# Designing a minibinder against a Pezizomycotina SSCRP protein

An exposed β-strand poses a chemical problem: water already satisfies its backbone hydrogen bonds, so a binder must replace them while fitting the surrounding side chains. Our target, an SSCRP protein from Pezizomycotina, presents such a site to a 67-residue minibinder.

Target: MKYLNILAPALGLMAGVSAIPLEERQAVQTVHLTFHAGPAEYSLALPADGSVHQTNHPDLAINIIDAPDYNAYPQCHFTTASGAVVTLASSISPEGNGQILVGPPTPIVSVSCEGMCVPTYGDCYGHDGQWIGPCCNGYCAADKCRPWKSPY

Starting binder: QKEIERYYRVYLRHKETGEEKVFDITHINTGDEKLTEEQARDVLAEKIPDIENYDMEIELIDEKEVQ

This is the structural model for those sequences.
Amino acid sequence: MKYLNILAPALGLMAGVSAIPLEERQAVQTVHLTFHAGPAEYSLALPADGSVHQTNHPDLAINIIDAPDYNAYPQCHFTTASGAVVTLASSISPEGNGQILVGPPTPIVSVSCEGMCVPTYGDCYGHDGQWIGPCCNGYCAADKCRPWKSPY
Amino acid sequence: QKEIERYYRVYLRHKETGEEKVFDITHINTGDEKLTEEQARDVLAEKIPDIENYDMEIELIDEKEVQ
Repeated sequence: MKYLNILAPALGLMAGVSAIPLEERQAVQTVHLTFHAGPAEYSLALPADGSVHQTNHPDLAINIIDAPDYNAYPQCHFTTASGAVVTLASSISPEGNGQILVGPPTPIVSVSCEGMCVPTYGDCYGHDGQWIGPCCNGYCAADKCRPWKSPY
Repeated sequence: QKEIERYYRVYLRHKETGEEKVFDITHINTGDEKLTEEQARDVLAEKIPDIENYDMEIELIDEKEVQ
């Protein structure tokens, strides 16, 4: 009984993803970002709808941005106060979350994020081989989003 | 004048062990300037404290105008 229930939910998930596209309703994901200035930090929550959100922390020079639930490196845009030359590097945190390294450390003035992404274990490819979207926090393999680090 | 964001892939190969690492980098507010090895080393140094032990190659992947 327990084993049959496990198999049935897995099959239902495959059918549901291929049959009911979330994109049709243009659902807007909420992005959670944590901005680090060494030991200091602040968090921001914003919709992934392209709207611009102010951080209001001009006193903190950011060196790392953690993005555990959104594909922030390619799908977010960050602005700085002075227009100074800044380098952003895509990385993976020790906890297995996507992160952005910022060099030199600099205050982040505003953020905007746009586009859908697929949560971990969601389908990045549909049953018919149709591309669904990039993974929010991981990589696409065998048609599913896998976490950057294996839980096993 | 329009600003250009440039997207790079940076390849590291350890000089002694041959260990390889790959990073995607975005260079913003640059105008006509391209990403330098020093800029790439500086942003990655927090993640790779011994980065001087790696040979570096920088590949331009794409660029786009921003407003």

Initially, the binder's second strand pairs with target V86, L88 and S90, while its first helix lies against target residues including A89 and L101. All structures and effects here are computed predictions, plausible but untested by experiment. Each design mutates the reference, meaning the best binder so far.

## 1. L35→T

Tell me, what does L35→T do to affinity?

Result: Lowers it sharply, by prediction. This binder loop leucine only grazes target T87, yet threonine leaves no reliable binding pose. So slight a contact does not explain the loss.

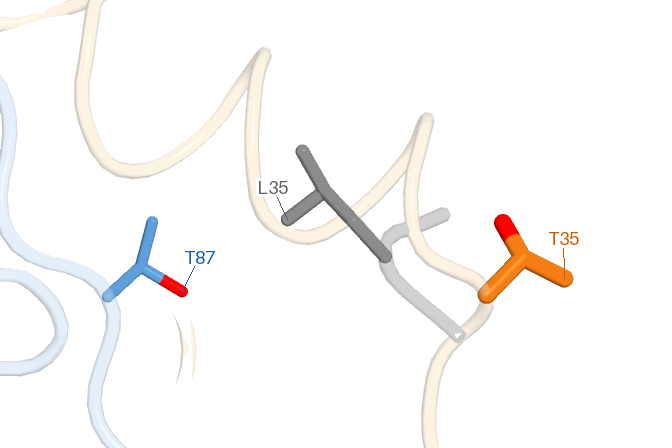
L35→T overlaid on the earlier pose near target T87, with the old side chain gray, the new orange and the target blue. The close-ups each come from a single predicted structure, whose polar contacts are dashed; the text counts only contacts that most of the models share.

## 2. K47→L

Is the effect of K47→L on affinity positive, negative or null?

Result: Strongly negative in the model. The binder's helix lysine hydrogen-bonds to target S91, Q99 and the I92 backbone. Leucine rests against S91 and L101 instead, apparently a poor exchange for those bonds.

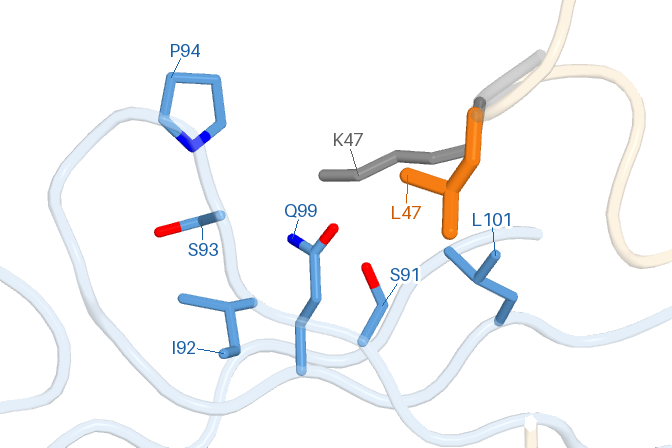
K47→L with target S91, I92, Q99 and L101.

## 3. L44→Y/K47→Y

With L44→Y/K47→Y as the only difference, would binding remain the same?

Result: No, predicted binding falls steeply. In the binder's helix, Y44 gains packing against target A89 and L101 and bonds to the S90 backbone. Y47 meets L101 but forfeits lysine's hydrogen bonds. Either mutation could be responsible.

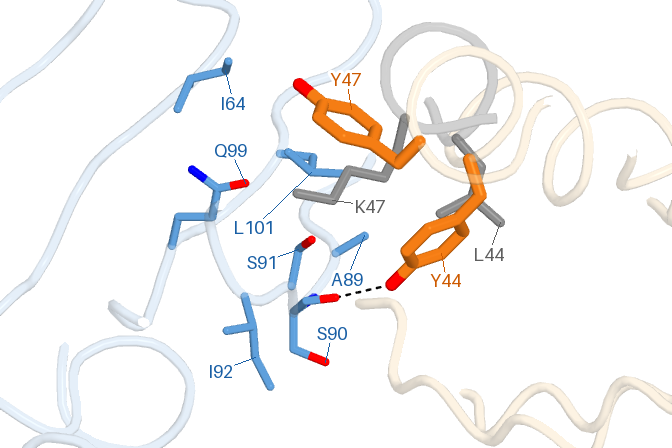
L44→Y/K47→Y with target A89, S90, S91, I92, Q99 and L101.

## 4. I25→E

Is I25→E an upgrade for binding?

Result: No, a major predicted downgrade, with no dependable pose. The binder's strand isoleucine covers target T87 and A89, where burying a carboxylate would probably be costly.

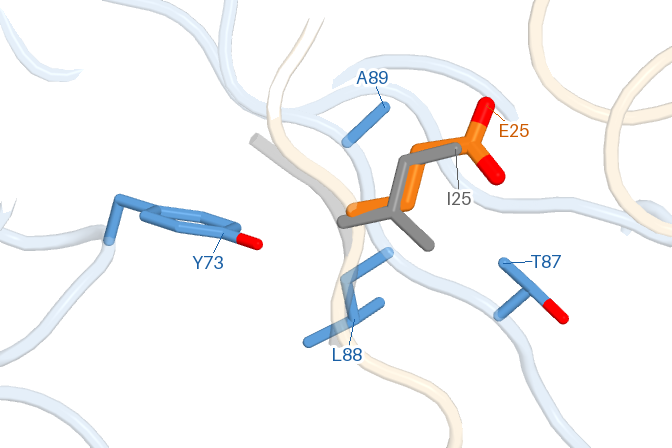
I25→E with target Y73, T87, L88 and A89.

## 5. V43→M

Pick the word for binding after V43→M: stronger or weaker?

Result: Much weaker, as computed. The binder's helix valine nestles against target T87, A89 and L101 through G103. Methionine yields no convincing complex, suggesting little room for a longer side chain.

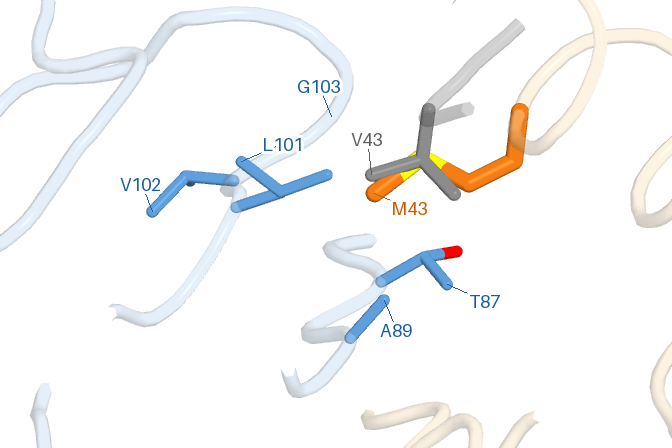
V43→M with target T87, A89, L101, V102 and G103.

## 6. E3→R/D24→L

Does E3→R/D24→L reduce affinity?

Result: No, it raises predicted affinity, and this design becomes the reference. Binder loop residue 3, previously without a steady partner, bonds to the target A84 backbone as binder N29 releases it. On the strand, L24 keeps aspartate's contacts with target Y73 and S90. Leucine may suit the aromatic ring better, but we cannot divide the credit.

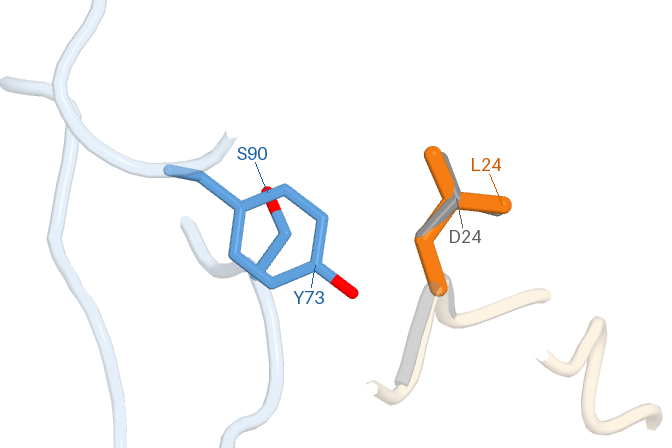
D24→L with target Y73 and S90.

## 7. I25→L

What does I25→L do to affinity?

Result: Raises it in the model, so we carry L25 forward. It keeps the contacts with target Y73 and A89 and restores packing against T87, lost in design 6. Moving the side-chain branch outward seems to improve the fit.

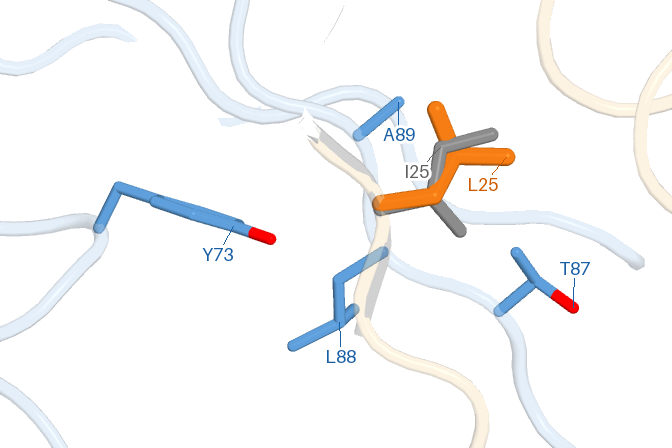
I25→L with target Y73, T87, L88 and A89.

## 8. D42→W

Is the effect of D42→W positive, negative or null?

Result: Negative for predicted affinity. The binder's helix aspartate has no stable partner, whereas tryptophan reaches target P104. Contacts shift elsewhere too, with binder N29 replacing R3 at target A84, but they do not clearly explain the decline.

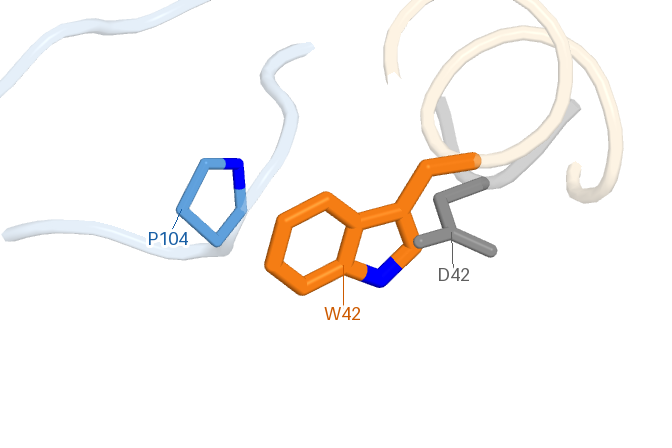
D42→W with target P104.

## 9. L24→D/L25→I

If only L24→D/L25→I distinguished a design from the reference, would binding hold steady?

Result: No, it is expected to drop greatly. Both restored strand residues lose their backbone bonds to target Y73, and I25 no longer covers T87. Binder R3 remains, so it cannot sustain the earlier gains alone.

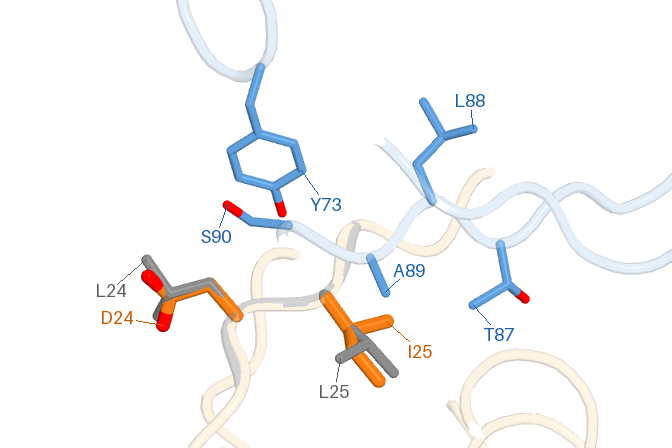
L24→D/L25→I, with the old binder overlaid on the new pose, near target Y73, T87, A89 and S90.

## 10. L44→M

Is L44→M an upgrade over the reference?

Result: No, a large downgrade in computed binding. Either helix side chain merely brushes target A89 and L101, and binder K47 even gains contacts. The interface offers no clear explanation.

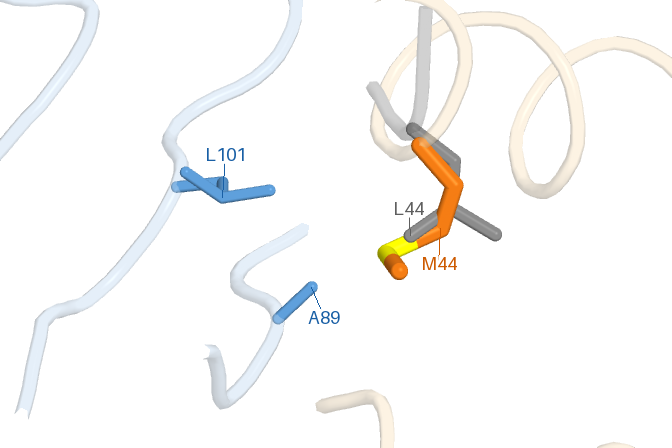
L44→M with target A89 and L101.

## 11. L24→F

Stronger or weaker: which describes binding with L24→F?

Result: Weaker, by prediction. Phenylalanine retains leucine's packing against target Y73 and its backbone bonds to Y73 and S90, leaving the cause unclear.

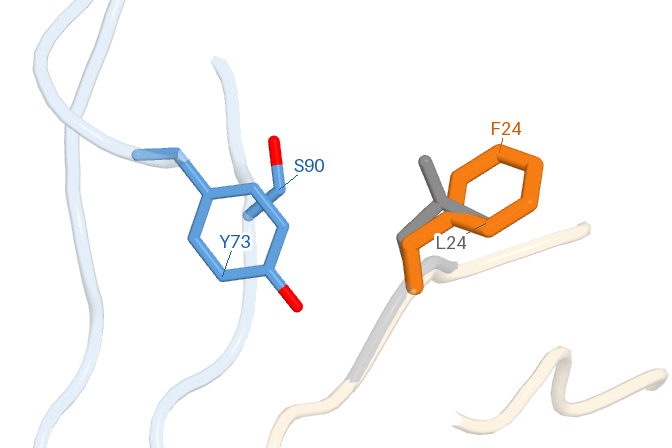
L24→F with target Y73 and S90.

## 12. L24→I

Does L24→I reduce affinity?

Result: Yes, modelled affinity falls sharply. Backbone pairing with target S90 disappears, as does binder L25's bond to target Y73. Branching next to the backbone may push this stretch of strand out of alignment.

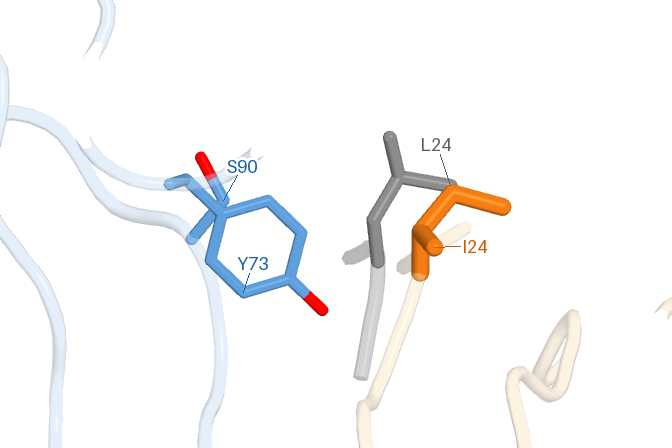
L24→I with target Y73 and S90.

## 13. L24→M/H27→W

Tell me what L24→M/H27→W does to affinity.

Result: Lowers it greatly in the prediction, leaving no trustworthy pose. In the reference, L24 engages target Y73 and S90, and H27 leans on target V85. Tryptophan might crowd the paired strands, but neither mutation is tested alone.

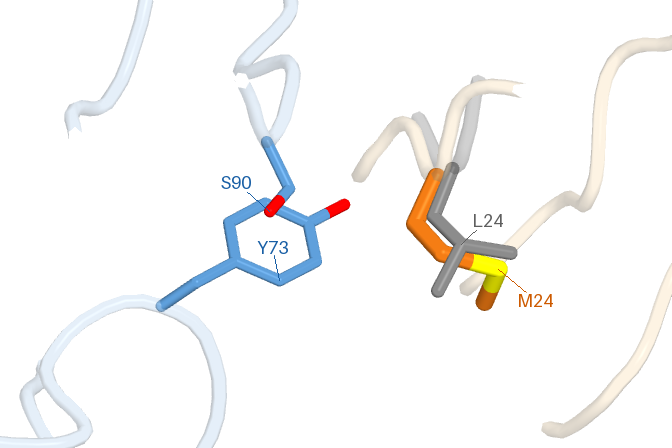
L24→M with target Y73 and S90.

## 14. L24→K

Is L24→K positive, negative or null for affinity?

Result: Roughly null, as computed, so the reference keeps leucine. Contacts with target Y73 and S90 persist. Lysine's methylene chain can plausibly stand in for leucine against the ring while its charge stays in water.

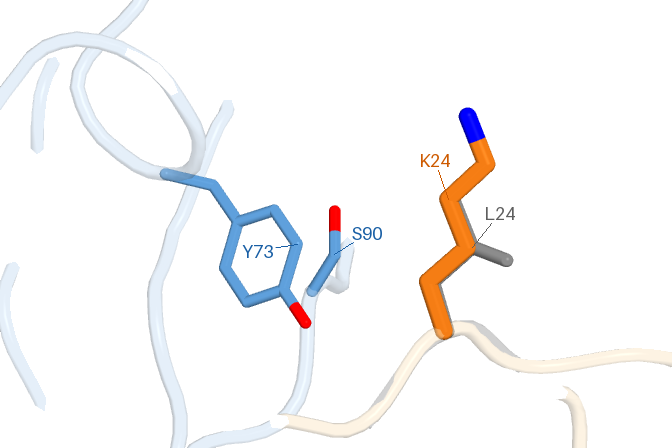
L24→K with target Y73 and S90.

## 15. E5→S/V43→W

Would binding stay the same with only E5→S/V43→W?

Result: No, predicted binding plunges, and no reliable pose emerges. E5, on the binder's first strand, only skims target H77, whereas V43 sits closely against target T87, A89 and L101 through G103. Crowding by tryptophan would echo design 5, although serine may contribute.

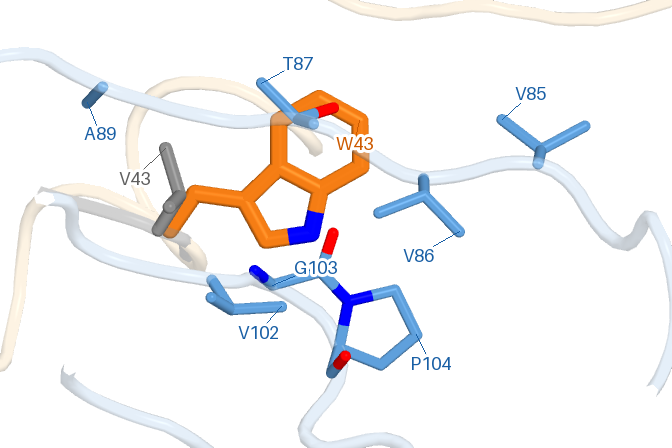
V43→W overlaid on the earlier pose, near target T87, A89, V102 and G103.

## 16. E46→K

Is E46→K an upgrade for binding?

Result: No, a sideways move in the model, and the reference stands. The binder's helix glutamate bonds to target N63 and touches I64, while lysine hardly reaches N63. Glutamate's contacts apparently bring little net benefit.

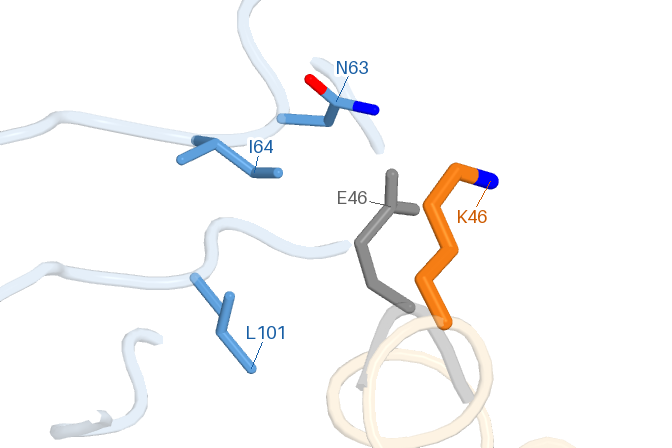
E46→K with target N63, I64 and L101.

## 17. L24→Y

Pick one for L24→Y: stronger or weaker binding?

Result: Weaker, as modelled. The backbone bonds survive, but packing against target Y73 is lost. Together with phenylalanine, this suggests that aromatic rings suit the position poorly, whether or not they meet Y73.

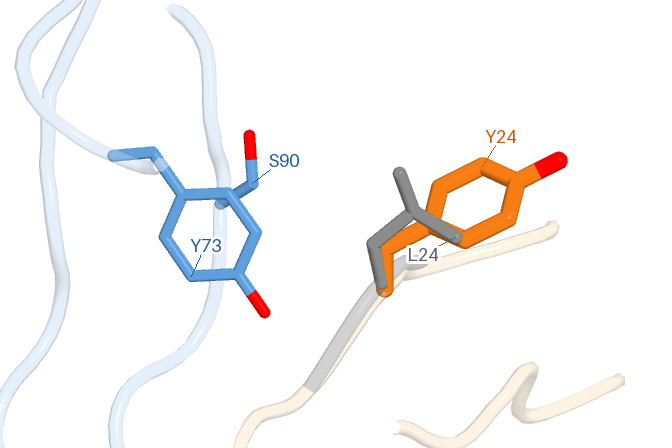
L24→Y with target Y73 and S90.

## 18. I28→M

Does I28→M reduce affinity?

Result: No, predicted affinity rises, and M28 joins the reference. This strand position keeps its backbone pairing with target V86 and now reaches L88, probably through methionine's length and flexibility. Next door, binder N29 regains contacts with target G83 and A84 and leaves V85, while binder R3 releases A84.

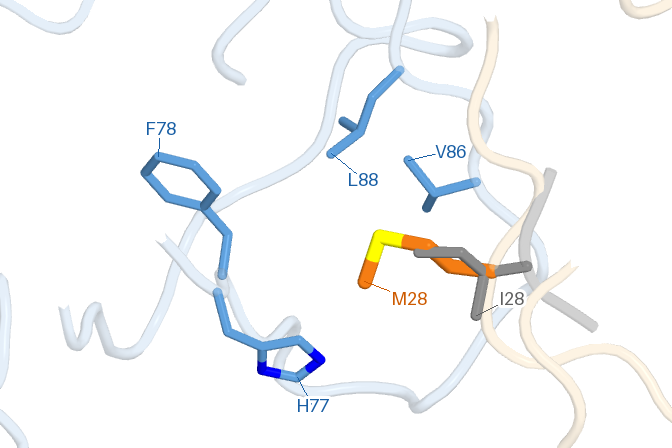
I28→M with target H77, F78, V86 and L88.

## 19. E46→Q

What does E46→Q do to affinity?

Result: Raises it, by prediction, and we keep Q46. In the current reference, glutamate only grazes target N63, I64 and L101. Glutamine bonds to the N63 side chain and the backbones of N63 and V102. Its amide donates as well as accepts hydrogen bonds, which likely suits these groups better than either charged residue.

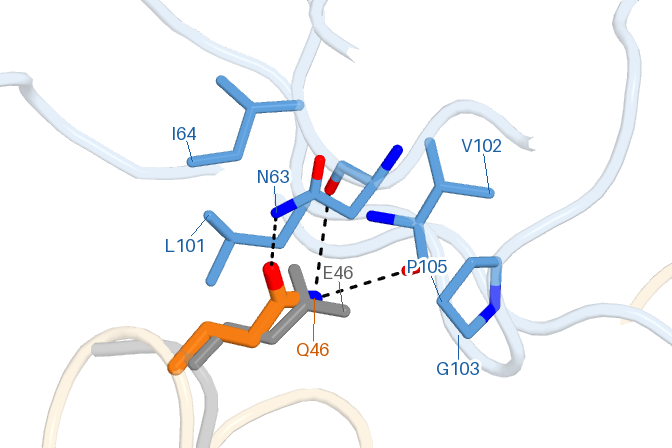
E46→Q with target N63, I64, L101 and V102.

## What this target wants

Design 19 is the best overall, carrying E3→R/D24→L/I25→L/I28→M/E46→Q, and is predicted to bind far better than the starting binder.

Final binder: QKRIERYYRVYLRHKETGEEKVFLLTHMNTGDEKLTEEQARDVLAQKIPDIENYDMEIELIDEKEVQ

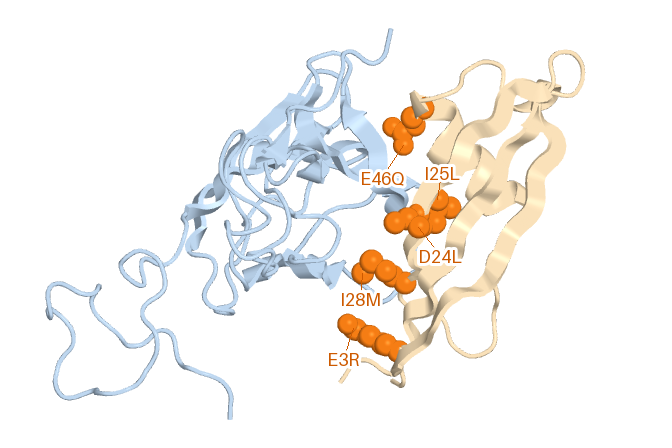
The final complex, with the target pale blue, the binder pale orange and side chains changed from the start as orange spheres.

The predictions favor a binder strand whose positions 24, 26 and 28 pair with the backbone of target S90, L88 and V86. Its side chains do best as leucine or lysine at 24 against target Y73, leucine at 25 over T87 and A89, and methionine at 28 reaching L88. On the binder's helix, they favor compact valine at 43, glutamine's amide at 46 for target N63 and V102, and lysine at 47 for the I92 backbone. Binder R3 ends without a steady contact, so its value is uncertain.

They disfavor aromatic residues or isoleucine at binder position 24, glutamate at 25, tryptophan at 42, extra bulk at 43, and trading away lysine's hydrogen bonds at 47. They also favor retaining binder L35 and L44, where even a light touch on the target does not make a residue safe to replace.